Fitting a nanobody to the clock protein KaiB

The target was KaiB from a Chitinophagaceae bacterium, a relative of the cyanobacterial circadian clock protein.

Target sequence: MKKKDSDSSSSPVPPPGSARLVLKLYITGSSLNSMRSISNLREICEEHFPGRYSLQVIDVYQQPEVASKEQIVALPLLIKKSPGAERRLIGDMSDRAKVLHVLST

The site centered on a helix carrying the target's greasy L32, M35 and I38, polar S39, and charged R36, R42 and E43, with neighboring strands and loops around it. The binder was a 118-residue nanobody, numbered sequentially rather than by an antibody scheme.

Starting design: QVKLEESGGGLVQAGGSLRLSCAASGRTFSIGVMGWFRQTPGKERELVAAISWGDGSTHYADSVKGRFTISRDNAKSTVYLQMNSLKPEDTAVYYCAAAGRFSSDDYWGPGTQVTVSS

Backbone model:
Amino acid sequence: MKKKDSDSSSSPVPPPGSARLVLKLYITGSSLNSMRSISNLREICEEHFPGRYSLQVIDVYQQPEVASKEQIVALPLLIKKSPGAERRLIGDMSDRAKVLHVLST
Amino acid sequence: QVKLEESGGGLVQAGGSLRLSCAASGRTFSIGVMGWFRQTPGKERELVAAISWGDGSTHYADSVKGRFTISRDNAKSTVYLQMNSLKPEDTAVYYCAAAGRFSSDDYWGPGTQVTVSS
Repeated sequence: MKKKDSDSSSSPVPPPGSARLVLKLYITGSSLNSMRSISNLREICEEHFPGRYSLQVIDVYQQPEVASKEQIVALPLLIKKSPGAERRLIGDMSDRAKVLHVLST
Repeated sequence: QVKLEESGGGLVQAGGSLRLSCAASGRTFSIGVMGWFRQTPGKERELVAAISWGDGSTHYADSVKGRFTISRDNAKSTVYLQMNSLKPEDTAVYYCAAAGRFSSDDYWGPGTQVTVSS
């Protein structure tokens, strides 16, 4: 996983090697909701977890075999794989408080 | 309300480069994110790259990572897609798109053909 810098001058984050968010966002590439969800999620992550997350975006039409294992019933779908329990959220990630709750627990 | 116009498509040999431009006009304040999709006949449209209008964060499809770069010029309400190391499989119609920040409004450009010959 790669560290991402979004505000290097004011990052009071824990030392390198702290728990990093491992995130997968499943989208359909034919929908602008997909583009919106990516933008919303990255903005939240850069504001609250700069350098402390990894995000894999998966287009289910382009990689259907990767998506089949997750039993996806609706898109876009955010899955927080770690740390802690796996959490899922469906939608365009526009509810910032709900997204933050998923990411923080 | 928002009009998108692409330019820069054309024919290029494999290994070559092209730069696509997409100028937005109208109520461009309402844009939250812009990006590029591509489509080949008989296949679903693929999101290629996106750039947030807010913080400038970017996204790329795995198939183009390291070869394509999306950028923006805020003063001109324009996004660019620099396409390097082009392959025949990059041949497609490329569509500029914009998604609204405060609404579900979606905007599409008319598309520009990119053809990569071997």

All structures and binding effects here were computed, not measured. In the starting design, the first current lead, framework residues and all three CDR loops touched the target.

In the first trial, T58I+H59P+A98P+D105V was predicted to hinder binding severely. The binder's T58 had made a backbone hydrogen bond to the target's R42, while H59 had rested against I38 and V57. The variant had no reliable pose. Prolines restrict the backbone and may have distorted the binder, but no single substitution could be blamed.

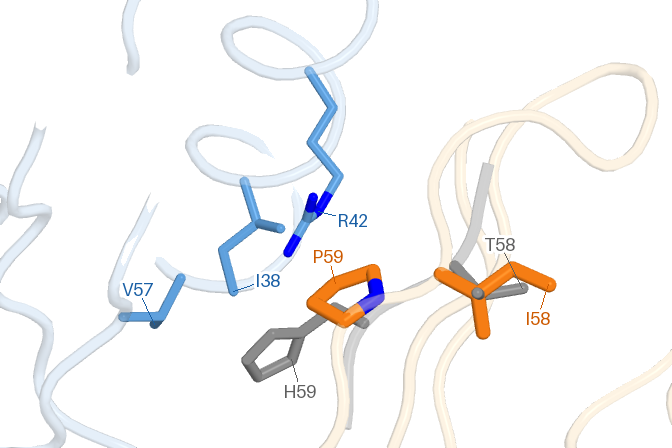
H59P and T58I overlaid on the earlier pose near I38, R42 and V57, with old side chains gray, new ones orange and target residues blue. The close-ups each come from a single predicted structure, whose polar contacts are dashed; only those that persist from model to model count as bonds in the text.

According to the prediction, A99F made the binder much worse at holding the target. This CDR3 alanine had only grazed the target's L32, M35 and R36, and with phenylalanine no convincing complex formed. The ring probably needed more room than there was.

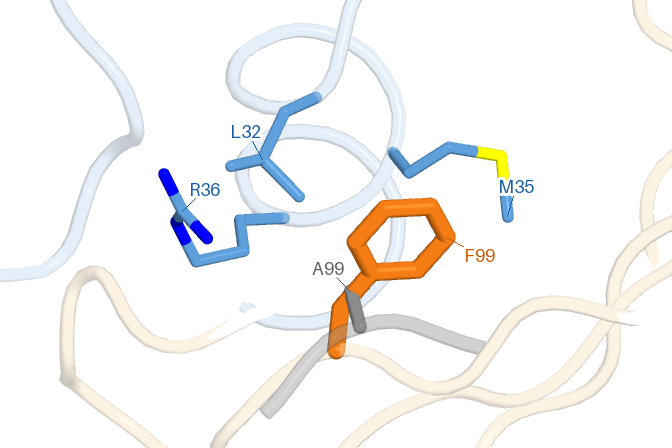
A99F beside the target's L32, M35 and R36.

For the A98S+G100A+R101G+D106S variant, the modelled interface bound far worse. The binder's R101 and D106 had formed salt bridges with the target's E43 and R36, and G100 a backbone hydrogen bond to R36. Removing both charges plausibly contributed, though the pose was too uncertain to tell.

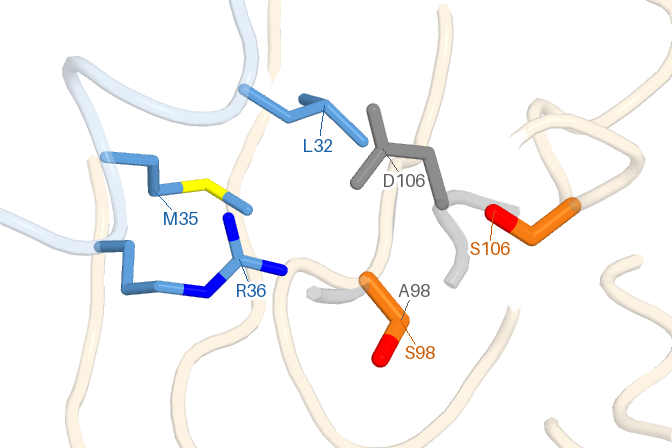
D106S and A98S overlaid on the earlier pose near the target's L32, M35 and R36.

Predicted engagement of the target by the V33A variant intensified. In CDR1, valine had touched the target's M35 and S39, whereas alanine kept only M35. The binder's G32 gained a backbone hydrogen bond to S39 as S52 lost its own bond there, and framework residues F37 and E44 picked up the target's S31 and S30. The smaller side chain may have let the binder settle differently. This became the current lead.

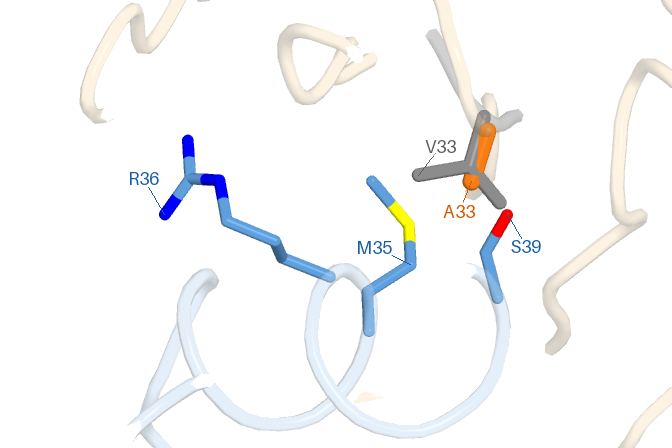
V33A beside the target's M35, R36 and S39.

G32Q+H59I+A97K+A99V strongly disfavored complex formation in the model. The binder's G32 had just gained its bond to the target's S39, and H59 had covered I38 and V57. No dependable pose remained. One possible problem was a charged lysine at 97, close to the target's hydrophobic L32 and M35.

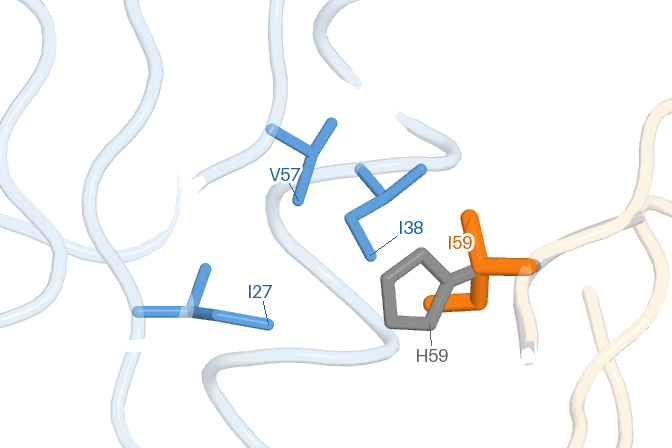
H59I overlaid on the earlier pose near the target's I27, I38 and V57.

For this binder, A99T was expected to hinder binding. Alanine had leaned on the target's R36, and threonine touched L32 as well, but the binder's E44 lost a hydrogen bond to the target's Y61. As with phenylalanine, extra bulk here seemed unwelcome, even when it added contact.

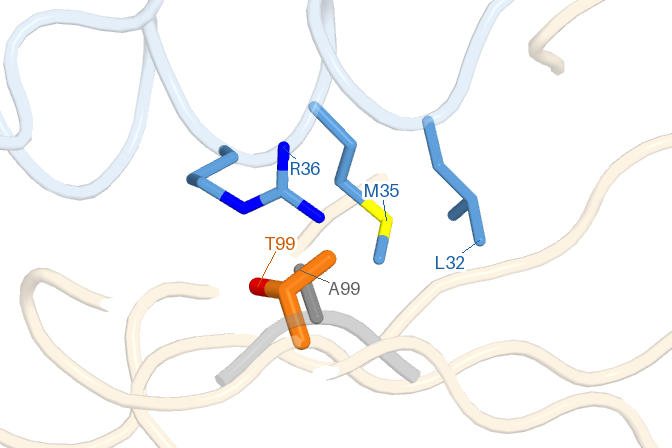
A99T beside the target's L32, M35 and R36.

According to the prediction, A33V+S52R+G54S+D105N made the binder better at holding the target. In CDR2, serine 52 had merely touched the target's S39. Arginine, long and rich in hydrogen-bond donors, bonded to both the side chain and backbone of S39 and lay against the acidic E43. The restored V33 again met M35 and S39, S54 made no lasting contact, and N105 lost its predecessor's backbone bond to R36.

The pose shifted, bringing the binder's F37 onto the target's G29 and M35 and giving E44 a backbone bond to Q62, while G32 let go of S39. Arginine was an appealing explanation, but it was not tested alone. All four substitutions passed into the current lead.

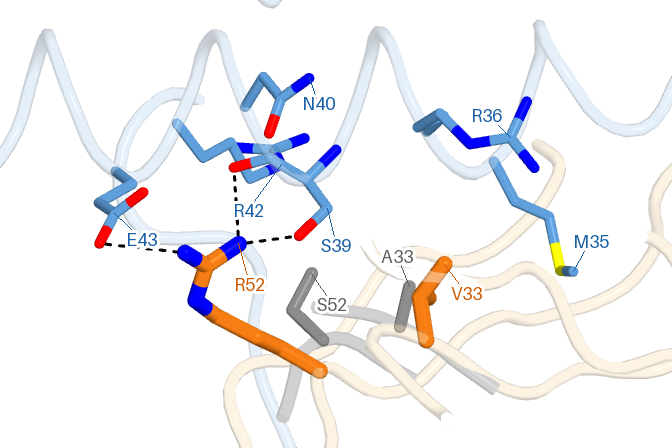
S52R and A33V near the target's M35, R36, S39, R42 and E43.

For the A50R+R52Y+A99V+S103D variant, the computed interface bound worse. Tyrosine 52 lay against the target's I38, S39 and R42 but lacked arginine's hydrogen bonds. R50 still touched M35, V99 spread from L32 onto M35 and R36, and D103 barely reached the target. The pose moved, and a new salt bridge from the binder's D55 to R42 apparently did not make up for the losses, which included framework contacts with the target's G29 and Y61.

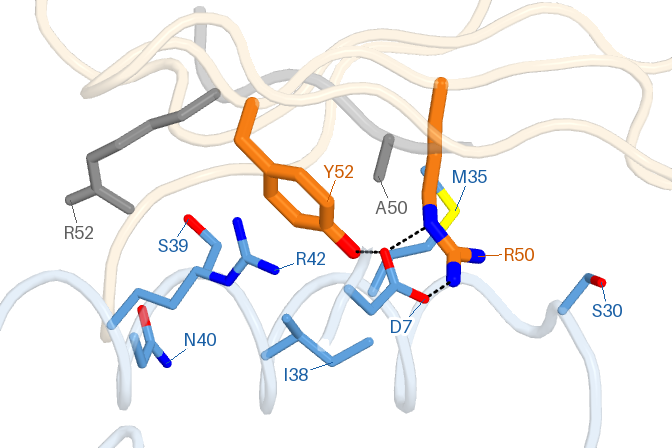
R52Y and A50R near the target's M35, I38, S39 and R42.

Modelled engagement by the V33Q+G35Y+A98F+A99I variant waned sharply. The original residues were all small and sat on or near the target's L32 and M35. Every replacement was larger, so crowding could explain why no clear pose emerged.

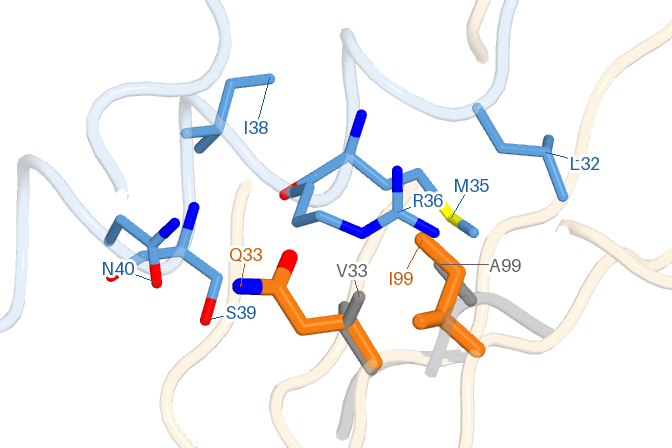
A99I and V33Q overlaid on the earlier pose near the target's L32, M35, R36 and S39.

R52I+F102M+D106N+Y107R was predicted to disfavor complex formation heavily. Isoleucine 52 touched the target's S39, R42 and E43 without arginine's hydrogen bonds. Neutral N106 stayed on L32 but lost the salt bridge to R36, and R107, like the tyrosine, only brushed L32. New backbone bonds from the binder's M102 to R36 and R101 to N40 did not rescue the design, suggesting that the lost polar contacts mattered more.

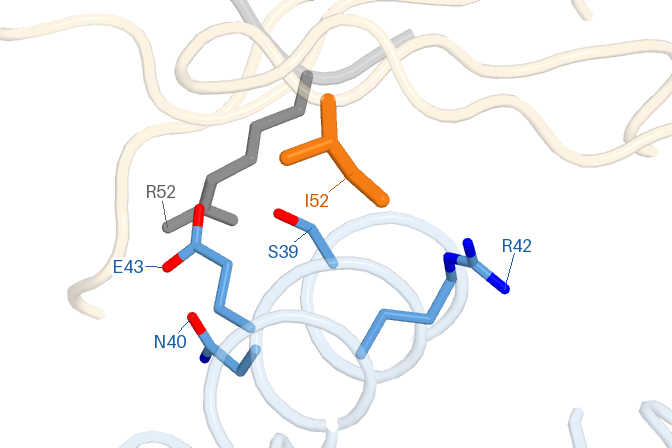
R52I beside the target's S39, N40, R42 and E43.

For this binder, G35Y+T58D+F102Y+Y107L greatly hindered predicted binding. None of the replaced residues had more than a glancing contact, and the variant could not be placed confidently, so contacts explained little. Tyrosine may not have fitted where the binder's G35 lay near the target's M35.

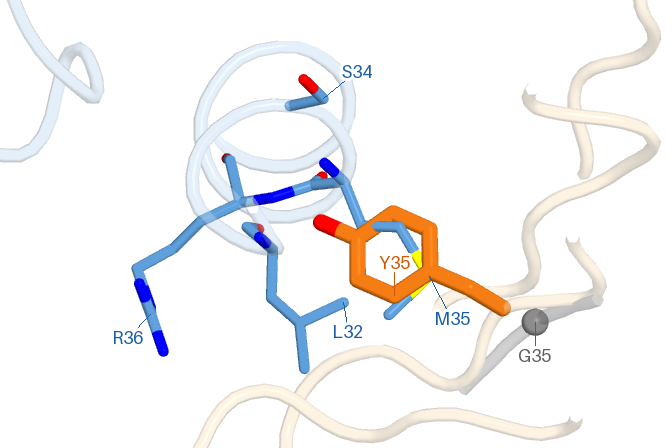
G35Y overlaid on the earlier pose near the target's L32, S34, M35 and R36.

According to the prediction, R52E+A98M+A99E+F102Y left the binder far worse at holding the target, with no trustworthy pose. Glutamate replaced the arginine that had bonded to the target's S39, putting a negative charge near E43, while both alanines near L32 grew. Repulsion and crowding were both plausible.

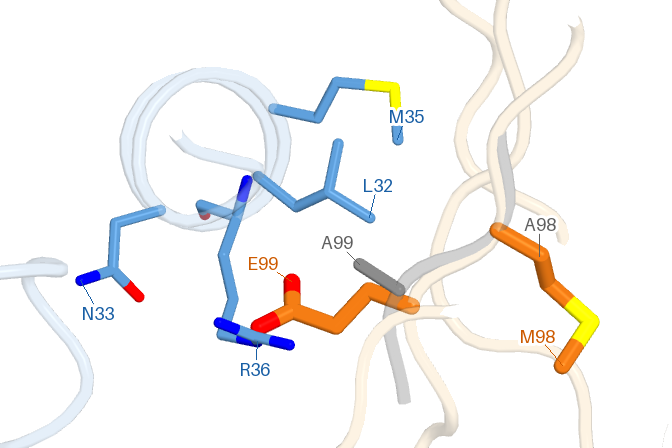
A99E and A98M overlaid on the earlier pose near the target's L32, M35 and R36.

For the G35V+A97L+G100M+F102I variant, the modelled interface bound much worse. The binder's G35 had skimmed the target's M35, A97 had rested on L32, and G100 had made a backbone bond to R36. The resulting pose was uncertain. Larger hydrophobic residues might seem to suit this greasy patch, but perhaps it had no space for them.

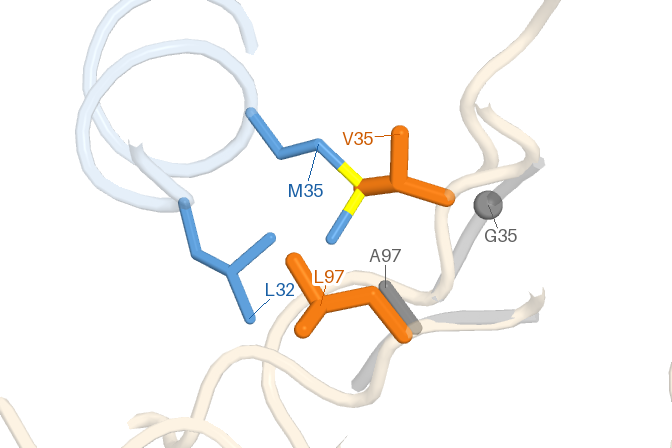
A97L and G35V overlaid on the earlier pose near the target's L32 and M35.

Computed engagement by the T58V+G100L+F102Q+S103D variant intensified. Where T58 had scarcely reached the target's R42, V58 made a backbone hydrogen bond to it. L100 gave up glycine's bond to R36, but the binder's S104 and N105 gained backbone bonds to that arginine, and A99 settled against it. Q102 had no persistent contact, and D103, like the serine, only grazed R36. The gain may have come from a rearranged CDR3 rather than direct side-chain contacts, though no substitution was isolated. This became the current lead.

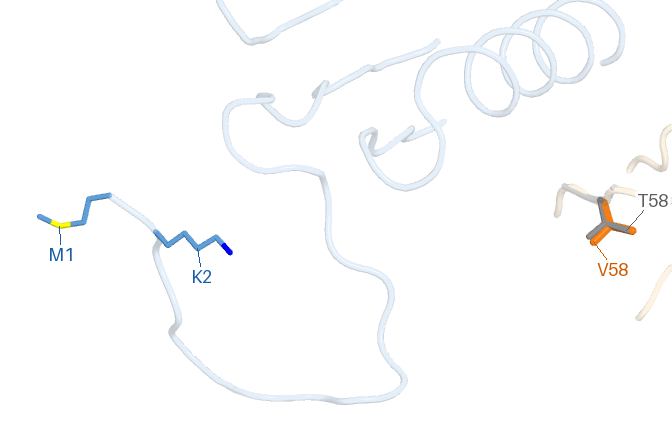
T58V shown with the target's M1 and K2.

R52W+V58P+S104D+Y107W strongly disfavored the predicted complex. The binder's R52, V58 and S104 had hydrogen-bonded to the target's S39, R42 and R36, respectively, and no credible pose survived. Tryptophan could hardly copy arginine's bonding, and proline may have disturbed the backbone at 58.

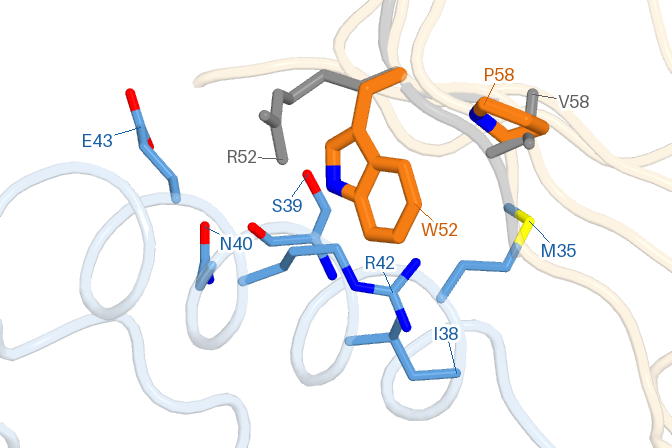
R52W and V58P overlaid on the earlier pose near the target's I38, S39, R42 and E43.

For this binder, M34W+R52N+H59I+D106V was expected to hinder binding badly. It replaced R52 at the target's S39, H59 at I38 and V57, and D106, which had both hydrogen-bonded to the backbone of L32 and paired with R36. With so much changed and no reliable pose, the causes could not be separated.

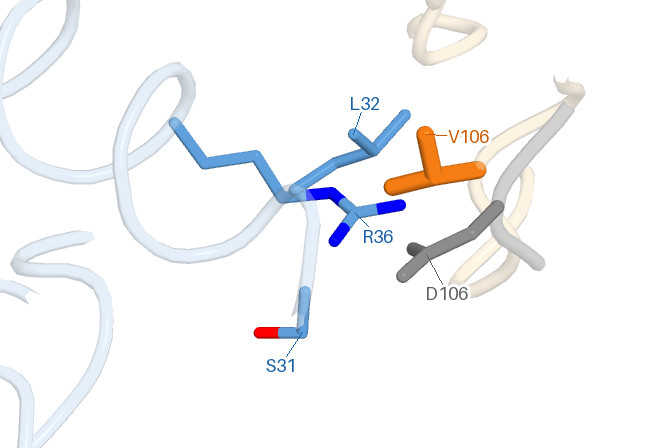
D106V overlaid on the earlier pose near the target's S31, L32 and R36.

The best design overall was therefore the current lead, S52R+G54S+T58V+G100L+F102Q+S103D+D105N relative to the start. It was predicted to bind far better than the starting design, with a confidently modelled interface.

Final design: QVKLEESGGGLVQAGGSLRLSCAASGRTFSIGVMGWFRQTPGKERELVAAIRWSDGSVHYADSVKGRFTISRDNAKSTVYLQMNSLKPEDTAVYYCAAALRQDSNDYWGPGTQVTVSS

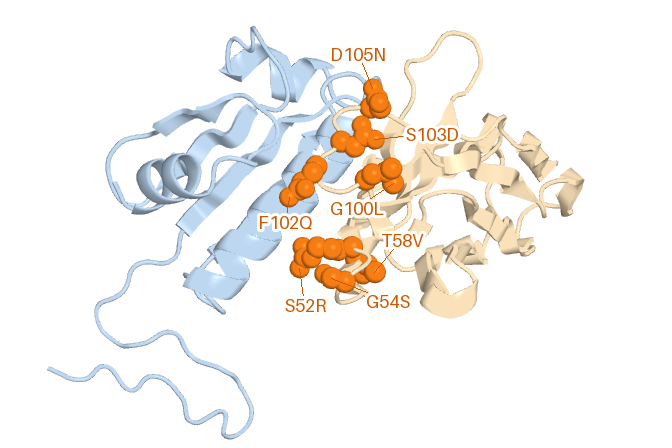
The final complex, with the target pale blue, the binder pale orange and side chains that differ from the start as orange spheres.

The predictions favored a binder that covered the target's L32 and M35 with framework residues F37, L47 and W108 and compact side chains at 33, 50, 97 and 99. Around that patch, they favored aspartate at 106 to pair with R36, arginine at 52 to bond with S39 near E43, and histidine at 59 over I38 and V57. Backbone bonds from binder positions 104 and 105 to R36, 58 to R42, and 44 and 45 to Q62 and G29 completed the interface.

The clearest thing to avoid was enlarging the binder's A99, which lowered predicted binding even as a lone substitution. Larger residues at 35, 97 or 98, prolines at 58 or 59, and replacements for R52, H59 or D106 also appeared only in poorer designs, though always alongside other substitutions.